A binder to this site on the GreA/GreB family elongation factor of Nocardia carnea has to fit a surface of mixed chemistry. Aromatic and aliphatic side chains on strands and loops lie beside several carboxylates and an arginine, so nonpolar packing must be combined with suitable placement of charges and hydrogen bonds.

The target sequence is: MTSSSPIWLTMHAREQLEAELAELLAAQDTADAEAADQQDLLAARHQRTTRIAHIRNLLSNAVFGEDPPDDGIAEPGMVLTIRYDGTDDTETFLLGSRDAEHSDLEVYSPDSPLGAALTGARRGEQRSYKVPNGTEIAVTLLEAVPYGRTVTAASRPAR

The starting design, a 64-residue minibinder, is: PPAPPYDLDDPRDRAAVLRRYRWVIRRLGAYGDSPEEAEEYRRLKEAYDEMFALLEEIERRAAQ

Backbone model:
Amino acid sequence: MTSSSPIWLTMHAREQLEAELAELLAAQDTADAEAADQQDLLAARHQRTTRIAHIRNLLSNAVFGEDPPDDGIAEPGMVLTIRYDGTDDTETFLLGSRDAEHSDLEVYSPDSPLGAALTGARRGEQRSYKVPNGTEIAVTLLEAVPYGRTVTAASRPAR
Amino acid sequence: PPAPPYDLDDPRDRAAVLRRYRWVIRRLGAYGDSPEEAEEYRRLKEAYDEMFALLEEIERRAAQ
Repeated sequence: MTSSSPIWLTMHAREQLEAELAELLAAQDTADAEAADQQDLLAARHQRTTRIAHIRNLLSNAVFGEDPPDDGIAEPGMVLTIRYDGTDDTETFLLGSRDAEHSDLEVYSPDSPLGAALTGARRGEQRSYKVPNGTEIAVTLLEAVPYGRTVTAASRPAR
Repeated sequence: PPAPPYDLDDPRDRAAVLRRYRWVIRRLGAYGDSPEEAEEYRRLKEAYDEMFALLEEIERRAAQ
């Protein structure tokens, strides 16, 4: 029935999600006692319950910590460098979930228009995506490197 | 305090508006549907609306 991409997260992100889950579960008992009024109580419980369910789904279904193959193909777990076509502008980001912090690097979701358009691209391929106002933006993939390699070579390029 | 408004009679400010607009519109396509992204997307959409209005005013002045 479904054909969604797997969610990719680092092992560090798994630890952060597990810690957040424990805090949210512990907070359920105390937060109910501290709520100022009934509407605030109900809203806070809903937000907490929704986040708990989301974290449990991630912990059950996401792919944690496995670098993709170092084959230059864009997929979750890769750090991508793209050029905005018609310009000299480039951007470097991790293709992965924004549900936990991974690093100081920008993180774009594979489910986003940009991330979906780049998935499966090889170096040199042009892809395009639409932004919500209907504008179409063309980009070219310049590089795709597994995240684990960028962590071990954090100061790769000269300044 | 908020940044000073752009002076649309200054070509450097007009260029800055265009650069900011390009940055904003590109990033609108980088967010998925998750609740964790919603606040940042909202802020980006507000910036888009502001930059678009400034671009419309720049275009209006150029047509005079």

All structures and binding changes described here are a computer model's predictions, not measurements.

The binder meets the target through the end of its first helix, the following loop and its second helix. Each round makes substitutions in the working design, the best variant so far, and is compared with it.

In round 1, Arg14Gln is predicted to leave binding essentially unchanged. Neither side chain makes a stable contact with the target from this position in the first helix, which probably explains why the charge is dispensable. The working design keeps Arg14.

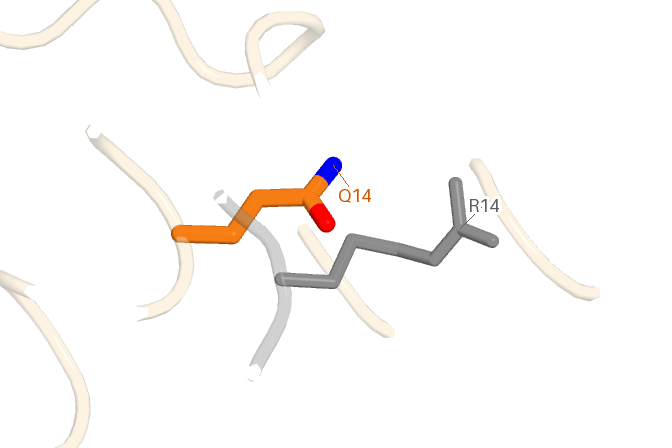
Arg14Gln, with no target residue near enough to draw; close-ups show the old side chain in gray, the new one in orange and target residues in blue. Throughout, dashed lines are the polar contacts of just the one model drawn; the discussion ignores those that don't recur across predictions.

Round 2 tests Gly29Arg, which is predicted to impair binding. Gly29 ends the first helix and forms a main-chain hydrogen bond with the backbone of target Leu114. The variant cannot be placed reliably on the target. A side chain may obstruct this close approach, or the turn may need a conformation that favors glycine. Gly29 stays.

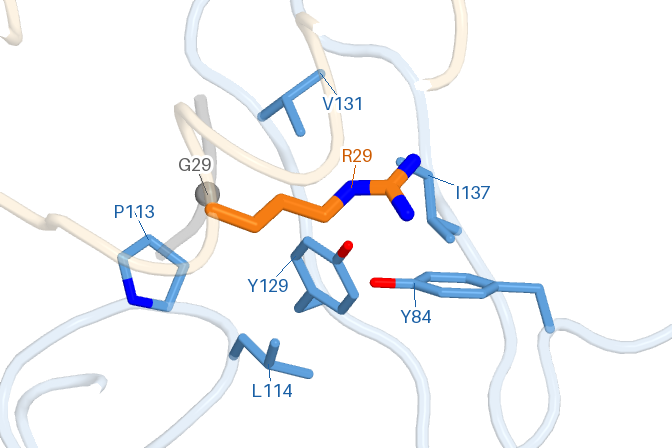
Gly29Arg, overlaid on the earlier design's pose, with target Tyr84, Pro113, Leu114, Tyr129, Val131 and Ile137.

Tyr21Leu, in round 3, is predicted to impair binding and is discarded. Tyr21, in the first helix, only grazes target Asn133, yet the leucine variant has no dependable binding mode. So light a contact does not explain the result; the ring may help support the binder's own fold.

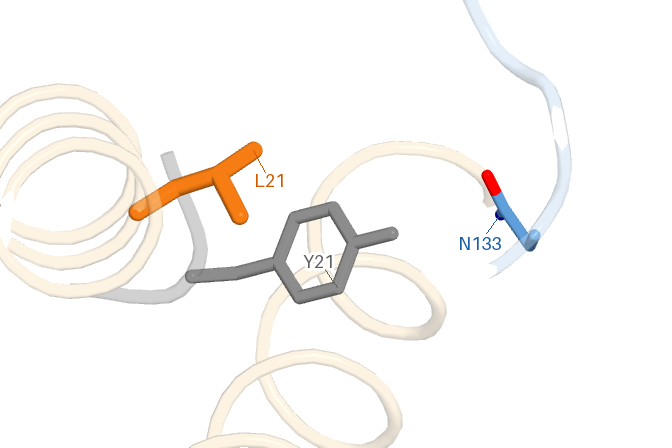
Tyr21Leu beside target Asn133.

Round 4 combines Glu36Leu and Glu37Arg in the second helix, and the pair is predicted to impair binding. Glu36 lies near the like charge of target Asp99, while Glu37 rests against target Arg98 and forms a salt bridge with it. The variant's placement is uncertain. An arginine facing Arg98 could turn attraction into repulsion, but the leucine may also contribute. Both glutamates remain.

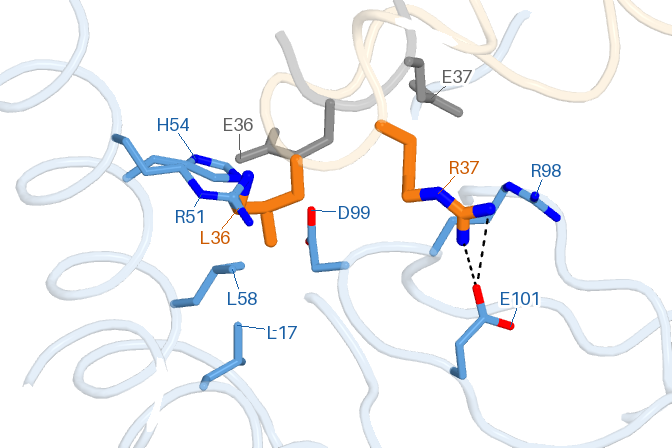
Glu36Leu and Glu37Arg, with target residues including Arg51, His54, Arg98 and Asp99.

In round 5, Ile25Val with Tyr31Arg is predicted to impair binding, and neither is kept. Ile25, in the first helix, lies against target Val131 and Thr135, and Tyr31, in the loop, lies against target Arg98. No reliable complex emerges for the variant. Exchanging an aromatic ring for a positive charge beside Arg98 is a plausible cause, although the shorter valine cannot be excluded.

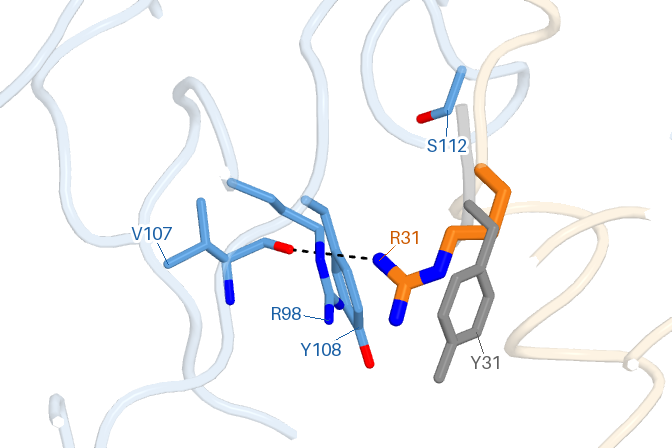
Tyr31Arg with target Arg98, Val107, Tyr108 and Ser112.

Round 6 pairs Leu28Val with Glu36Leu and is predicted to impair binding. Leu28, near the end of the first helix, makes nonpolar contact with target Pro132. Leucine at position 36 removes the like charge near target Asp99, but the variant has no well-defined position on the target, and this round cannot separate the two effects. The working design is unchanged.

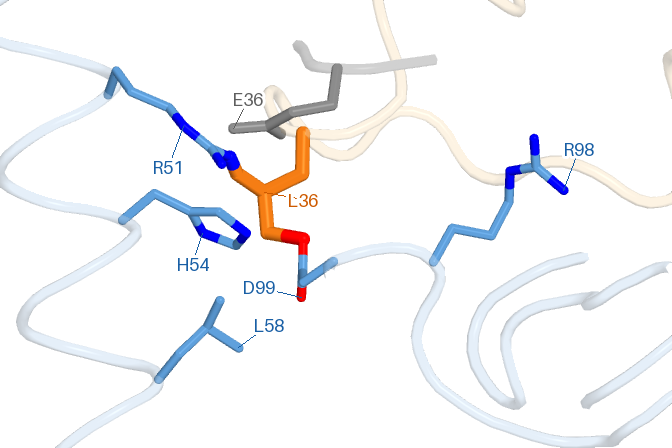
Glu36Leu with target Arg51, His54, Leu58, Arg98 and Asp99.

Leu28Val alone, in round 7, is also predicted to impair binding and again leaves the complex poorly defined. This substitution could therefore account for the previous result. Valine is shorter, branches next to the backbone and favors helices less, so it may fail to reach target Pro132 or may distort the helix end. Leu28 is retained.

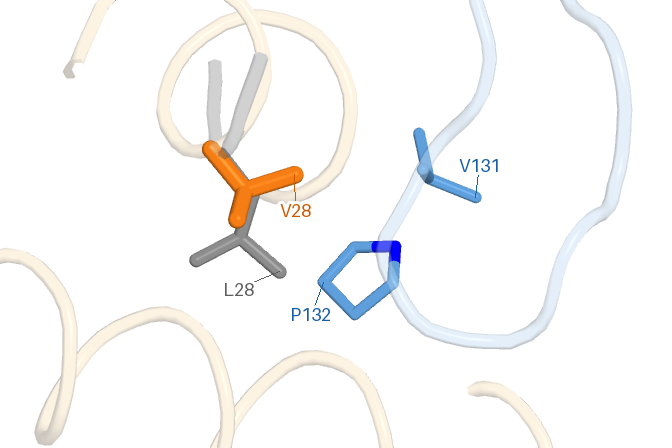
Leu28Val with target Val131 and Pro132.

Round 8 introduces Ile25Leu and Gly32Arg, with no appreciable change in predicted binding. Leu25 keeps the contact with target Val131 and trades Thr135 for Ile137. In the binder's loop, Gly32 only brushes target Ser109 and Ser112, whereas Arg32 leans on Asp111. Binder Arg27 also ceases to lie near target Arg98. These rearrangements appear tolerated together, but neither substitution is carried forward.

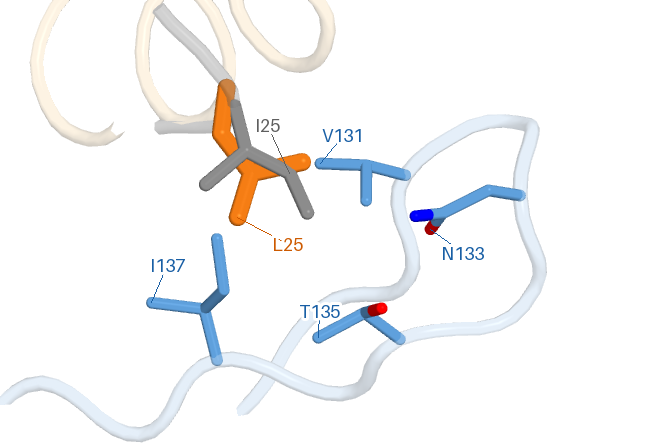
Ile25Leu with target Val131, Asn133, Thr135 and Ile137.

In round 9, Arg27Gln is predicted to impair binding. From the first helix, Arg27 forms salt bridges with target Glu91 and Glu106 and a hydrogen bond with Tyr108, despite the nearby positive charge of Arg98. The glutamine variant yields no trustworthy complex. A shorter, neutral amide cannot form salt bridges, which suggests that this charge pairing anchors the binder. Arg27 stays.

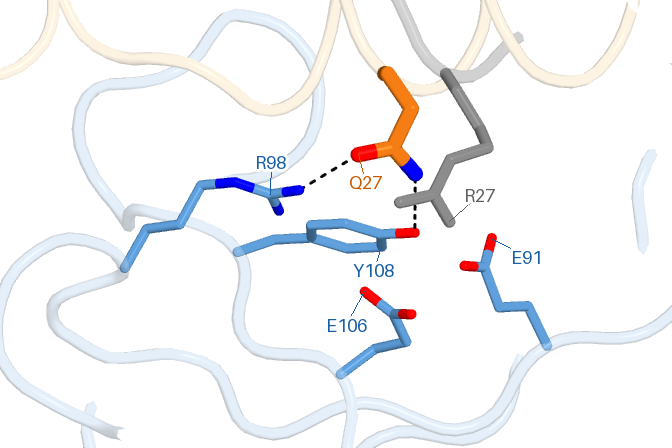
Arg27Gln with target Glu91, Arg98, Glu106 and Tyr108.

Ile25Met and Glu36Gly, made together in round 10, are predicted to impair binding and are dropped. The variant's orientation on the target is unresolved. Flexible methionine may fit less well than isoleucine against target Val131 and Thr135, and glycine may loosen the second helix even as it removes the charge near target Asp99. Neither effect is isolated.

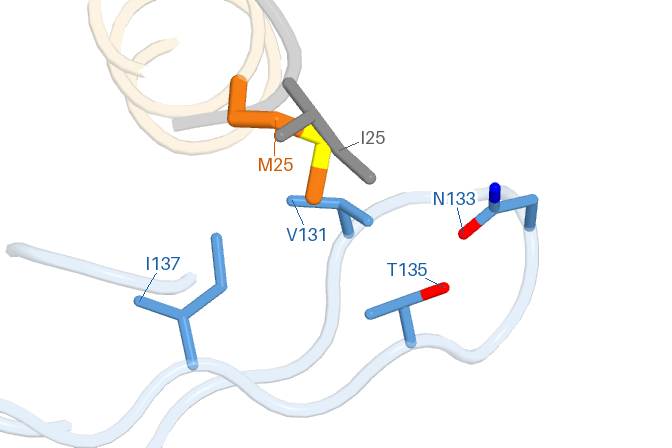
Ile25Met with target Val131, Asn133, Thr135 and Ile137.

Round 11 reverses a charge in the second helix with Glu40Arg, which is predicted to improve binding. Glu40 has no persistent target contact, while Arg40 sits near the like charge of target Arg98, and binder Glu37 loses its salt bridge to that residue. These changes do not explain a gain. Binder Leu28 does acquire contact with target Val131, so the benefit may come indirectly from altered seating. Arg40 enters the working design.

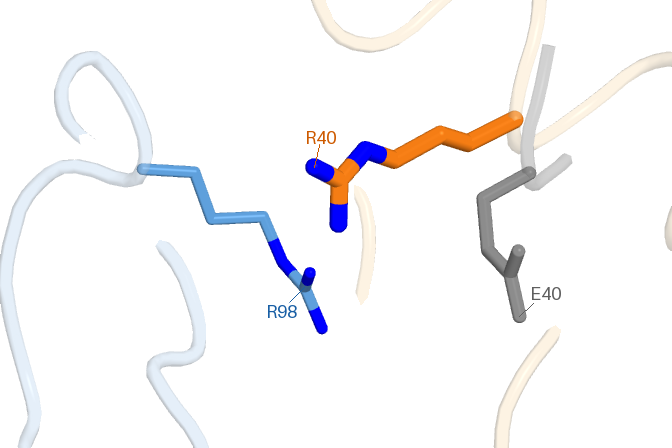
Glu40Arg beside target Arg98.

In round 12, Arg26Gln with Glu36Asn leaves predicted binding about the same. Gln26, in the first helix, keeps the arginine's contacts with target Tyr84 and Ile137 and its backbone hydrogen bond to Tyr129, but loses the salt bridge to Asp89. Glu36, which now pairs with target Arg51 while lying against Asp99, gives way to an asparagine that hydrogen-bonds to Asp99. Binder Arg27 loses its hydrogen bond to target Tyr108. The salt bridge from position 26 seems dispensable, though gains and losses may cancel. Neither substitution is adopted.

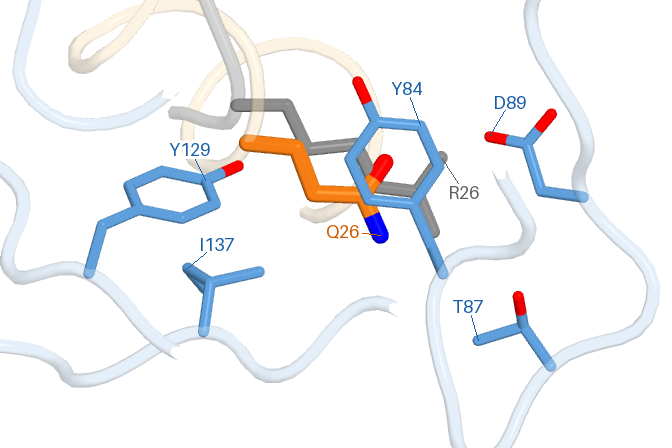
Arg26Gln with target Tyr84, Thr87, Asp89, Tyr129 and Ile137.

Round 13 makes Arg26Ala and Glu37Asp, which together are predicted to improve binding. Ala26 still touches target Tyr84 and keeps the backbone hydrogen bond to Tyr129, while binder Arg27 takes over the salt bridge to Asp89 and gains contact with Tyr84. Asp37 leaves target Arg98 and just reaches Ser109. The hydrogen bond from Arg27 to target Tyr108 and the packing of binder Tyr48 on target Asn133 are lost. A small residue at position 26 may free room for Arg27, but the credit belongs to the pair, and both are carried forward.

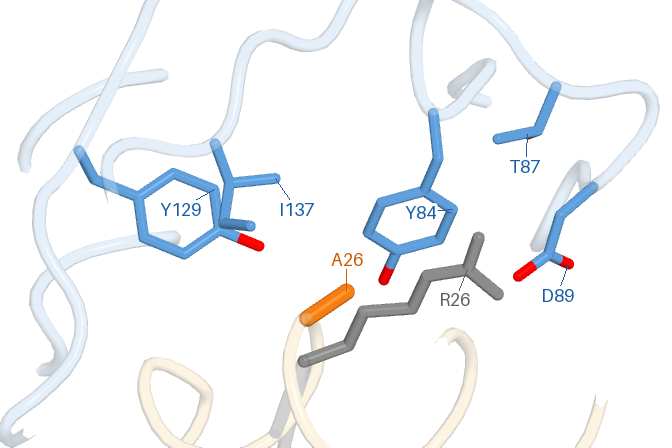
Arg26Ala with target Tyr84, Thr87, Asp89, Tyr129 and Ile137.

Arg27Lys with Arg40Glu, in round 14, is predicted to impair binding. Arg27 lies on target Tyr84 and bridges Asp89 and Glu91, whereas Lys27 instead contacts and hydrogen-bonds to Tyr108. Glu40 scarcely reaches target Arg98, against which Arg40 rests, and binder Glu36 regains a salt bridge with target Arg51. Lysine's compact amine may be unable to span the carboxylates as a guanidinium group does, although undoing round 11 may also matter. Both arginines remain.

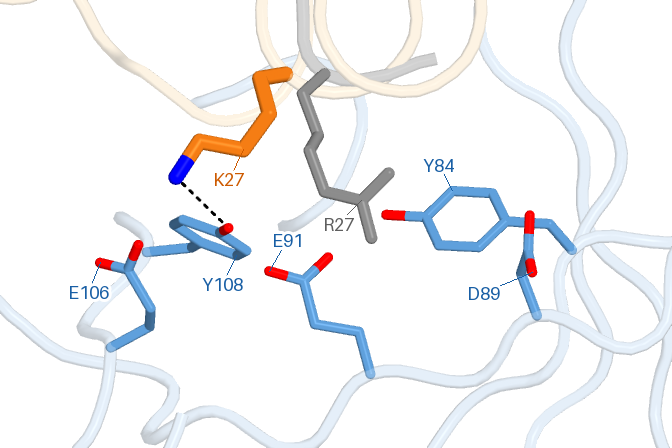
Arg27Lys with target Tyr84, Asp89, Glu91, Glu106 and Tyr108.

Round 15 applies Ala26Arg and Arg40Glu, and the pair is predicted to impair binding severely. Arg26 reclaims target Asp89, and binder Arg27 leaves Asp89 and Tyr84 for Glu106 and Tyr108. Glu40 has no lasting target contact, while binder Tyr31 settles against target Arg98. The shift is consistent with the neighboring arginines competing for Asp89, but the size of the loss cannot be assigned to either substitution. Ala26 and Arg40 stay.

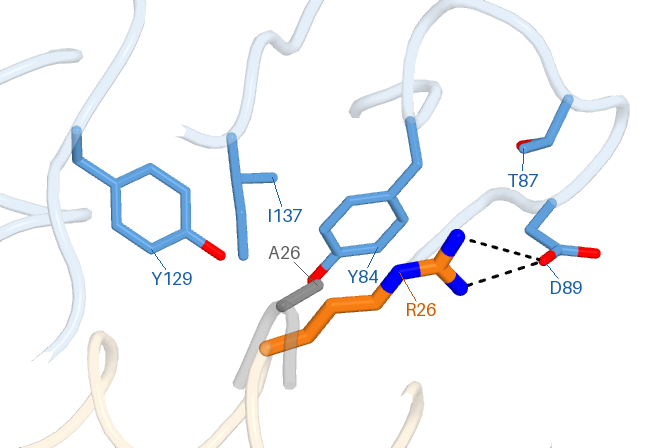
Ala26Arg with target Tyr84, Thr87, Asp89, Tyr129 and Ile137.

In round 16, Ile25Thr is predicted to improve binding and joins the working design. Ile25 contacts target Val131 and Thr135, whereas Thr25 contacts only Thr135. The contacts alone do not account for the gain. A smaller, partly polar side chain may suit this edge of the interface, though no new hydrogen bond is seen.

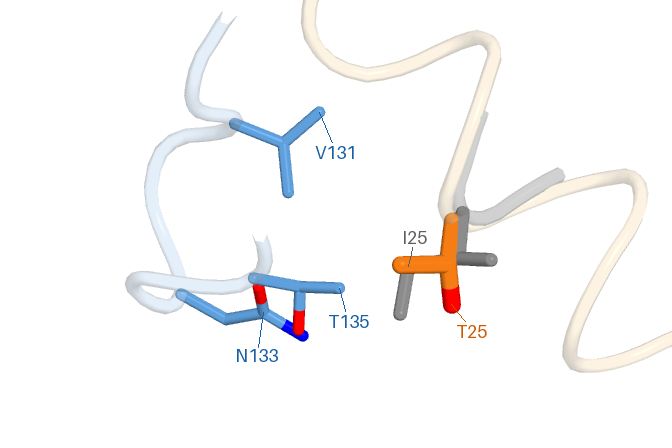
Ile25Thr with target Val131, Asn133 and Thr135.

Ala26Arg and Arg27Lys, combined in round 17, are predicted to impair binding. Arg26 keeps the alanine's contacts with target Tyr84, Ile137 and Tyr129 and adds a salt bridge to Asp89. Lys27 pairs with target Glu106 and hydrogen-bonds to Tyr108, abandoning Tyr84, Asp89 and Glu91, and binder Thr25 loses target Thr135. The new salt bridges apparently do not replace the arrangement around Arg27, and neither substitution is kept.

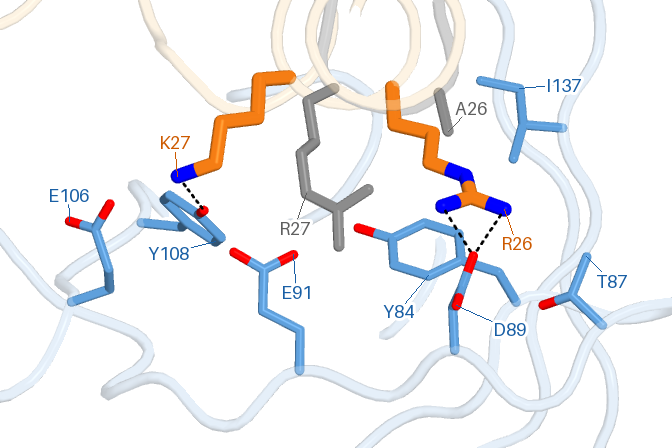
Ala26Arg and Arg27Lys, with target residues including Tyr84, Asp89, Glu91, Glu106 and Tyr108.

Round 18 tests Leu28Phe with Gly29Ser, a combination predicted to impair binding sharply. In the working design, Leu28 lies against target Val131 and Gly29 hydrogen-bonds to the backbone of target Leu114. The variant cannot be positioned with confidence. Both substitutions add bulk where the helix end meets the target, so crowding is a reasonable inference, though either could be responsible. Both are discarded.

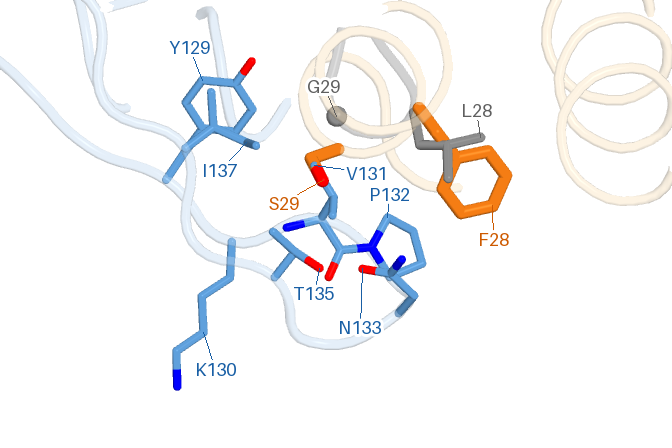
Leu28Phe and Gly29Ser, overlaid on the earlier design's pose, with target residues including Tyr129, Val131, Pro132 and Ile137.

The best design overall is that of round 16, which carries Ile25Thr, Arg26Ala, Glu37Asp and Glu40Arg. It is predicted to bind far better than the starting design, and its interface is modelled with confidence.

Its sequence is: PPAPPYDLDDPRDRAAVLRRYRWVTARLGAYGDSPEDAERYRRLKEAYDEMFALLEEIERRAAQ

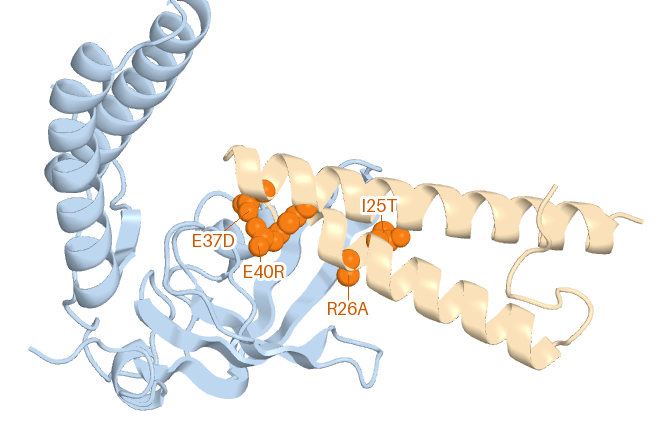
The final complex, with the target in pale blue, the binder in pale orange and side chains that differ from the start as orange spheres.

The predictions favor an interface carried by binder positions 25 to 31. Arginine at 27 lies on target Tyr84 and pairs with Asp89 and Glu91. Beside it, a small alanine at 26 contacts target Tyr84 and Ile137 and hydrogen-bonds through its backbone to Tyr129. Threonine at 25 suits target Thr135, leucine at 28 covers Val131, and glycine at 29 allows the backbone bond to Leu114. Binder Ala30 and Tyr31 rest on target Tyr108, and the Ala30 backbone bonds to Ser112. From the second helix, Tyr41 meets target Pro132 and Tyr48 packs and hydrogen-bonds with Asn133, although neither is varied here. Arginine at 40 and tyrosine at 21 are also favored, for reasons the contacts leave unclear.

The predictions disfavor glutamine at 27, valine at 28, arginine at 29 and leucine at 21. On the less direct evidence of paired substitutions, they also argue against lysine at 27, restoring arginine at 26, added bulk at 28 and 29, and arginine at 31 or 37 facing target Arg98.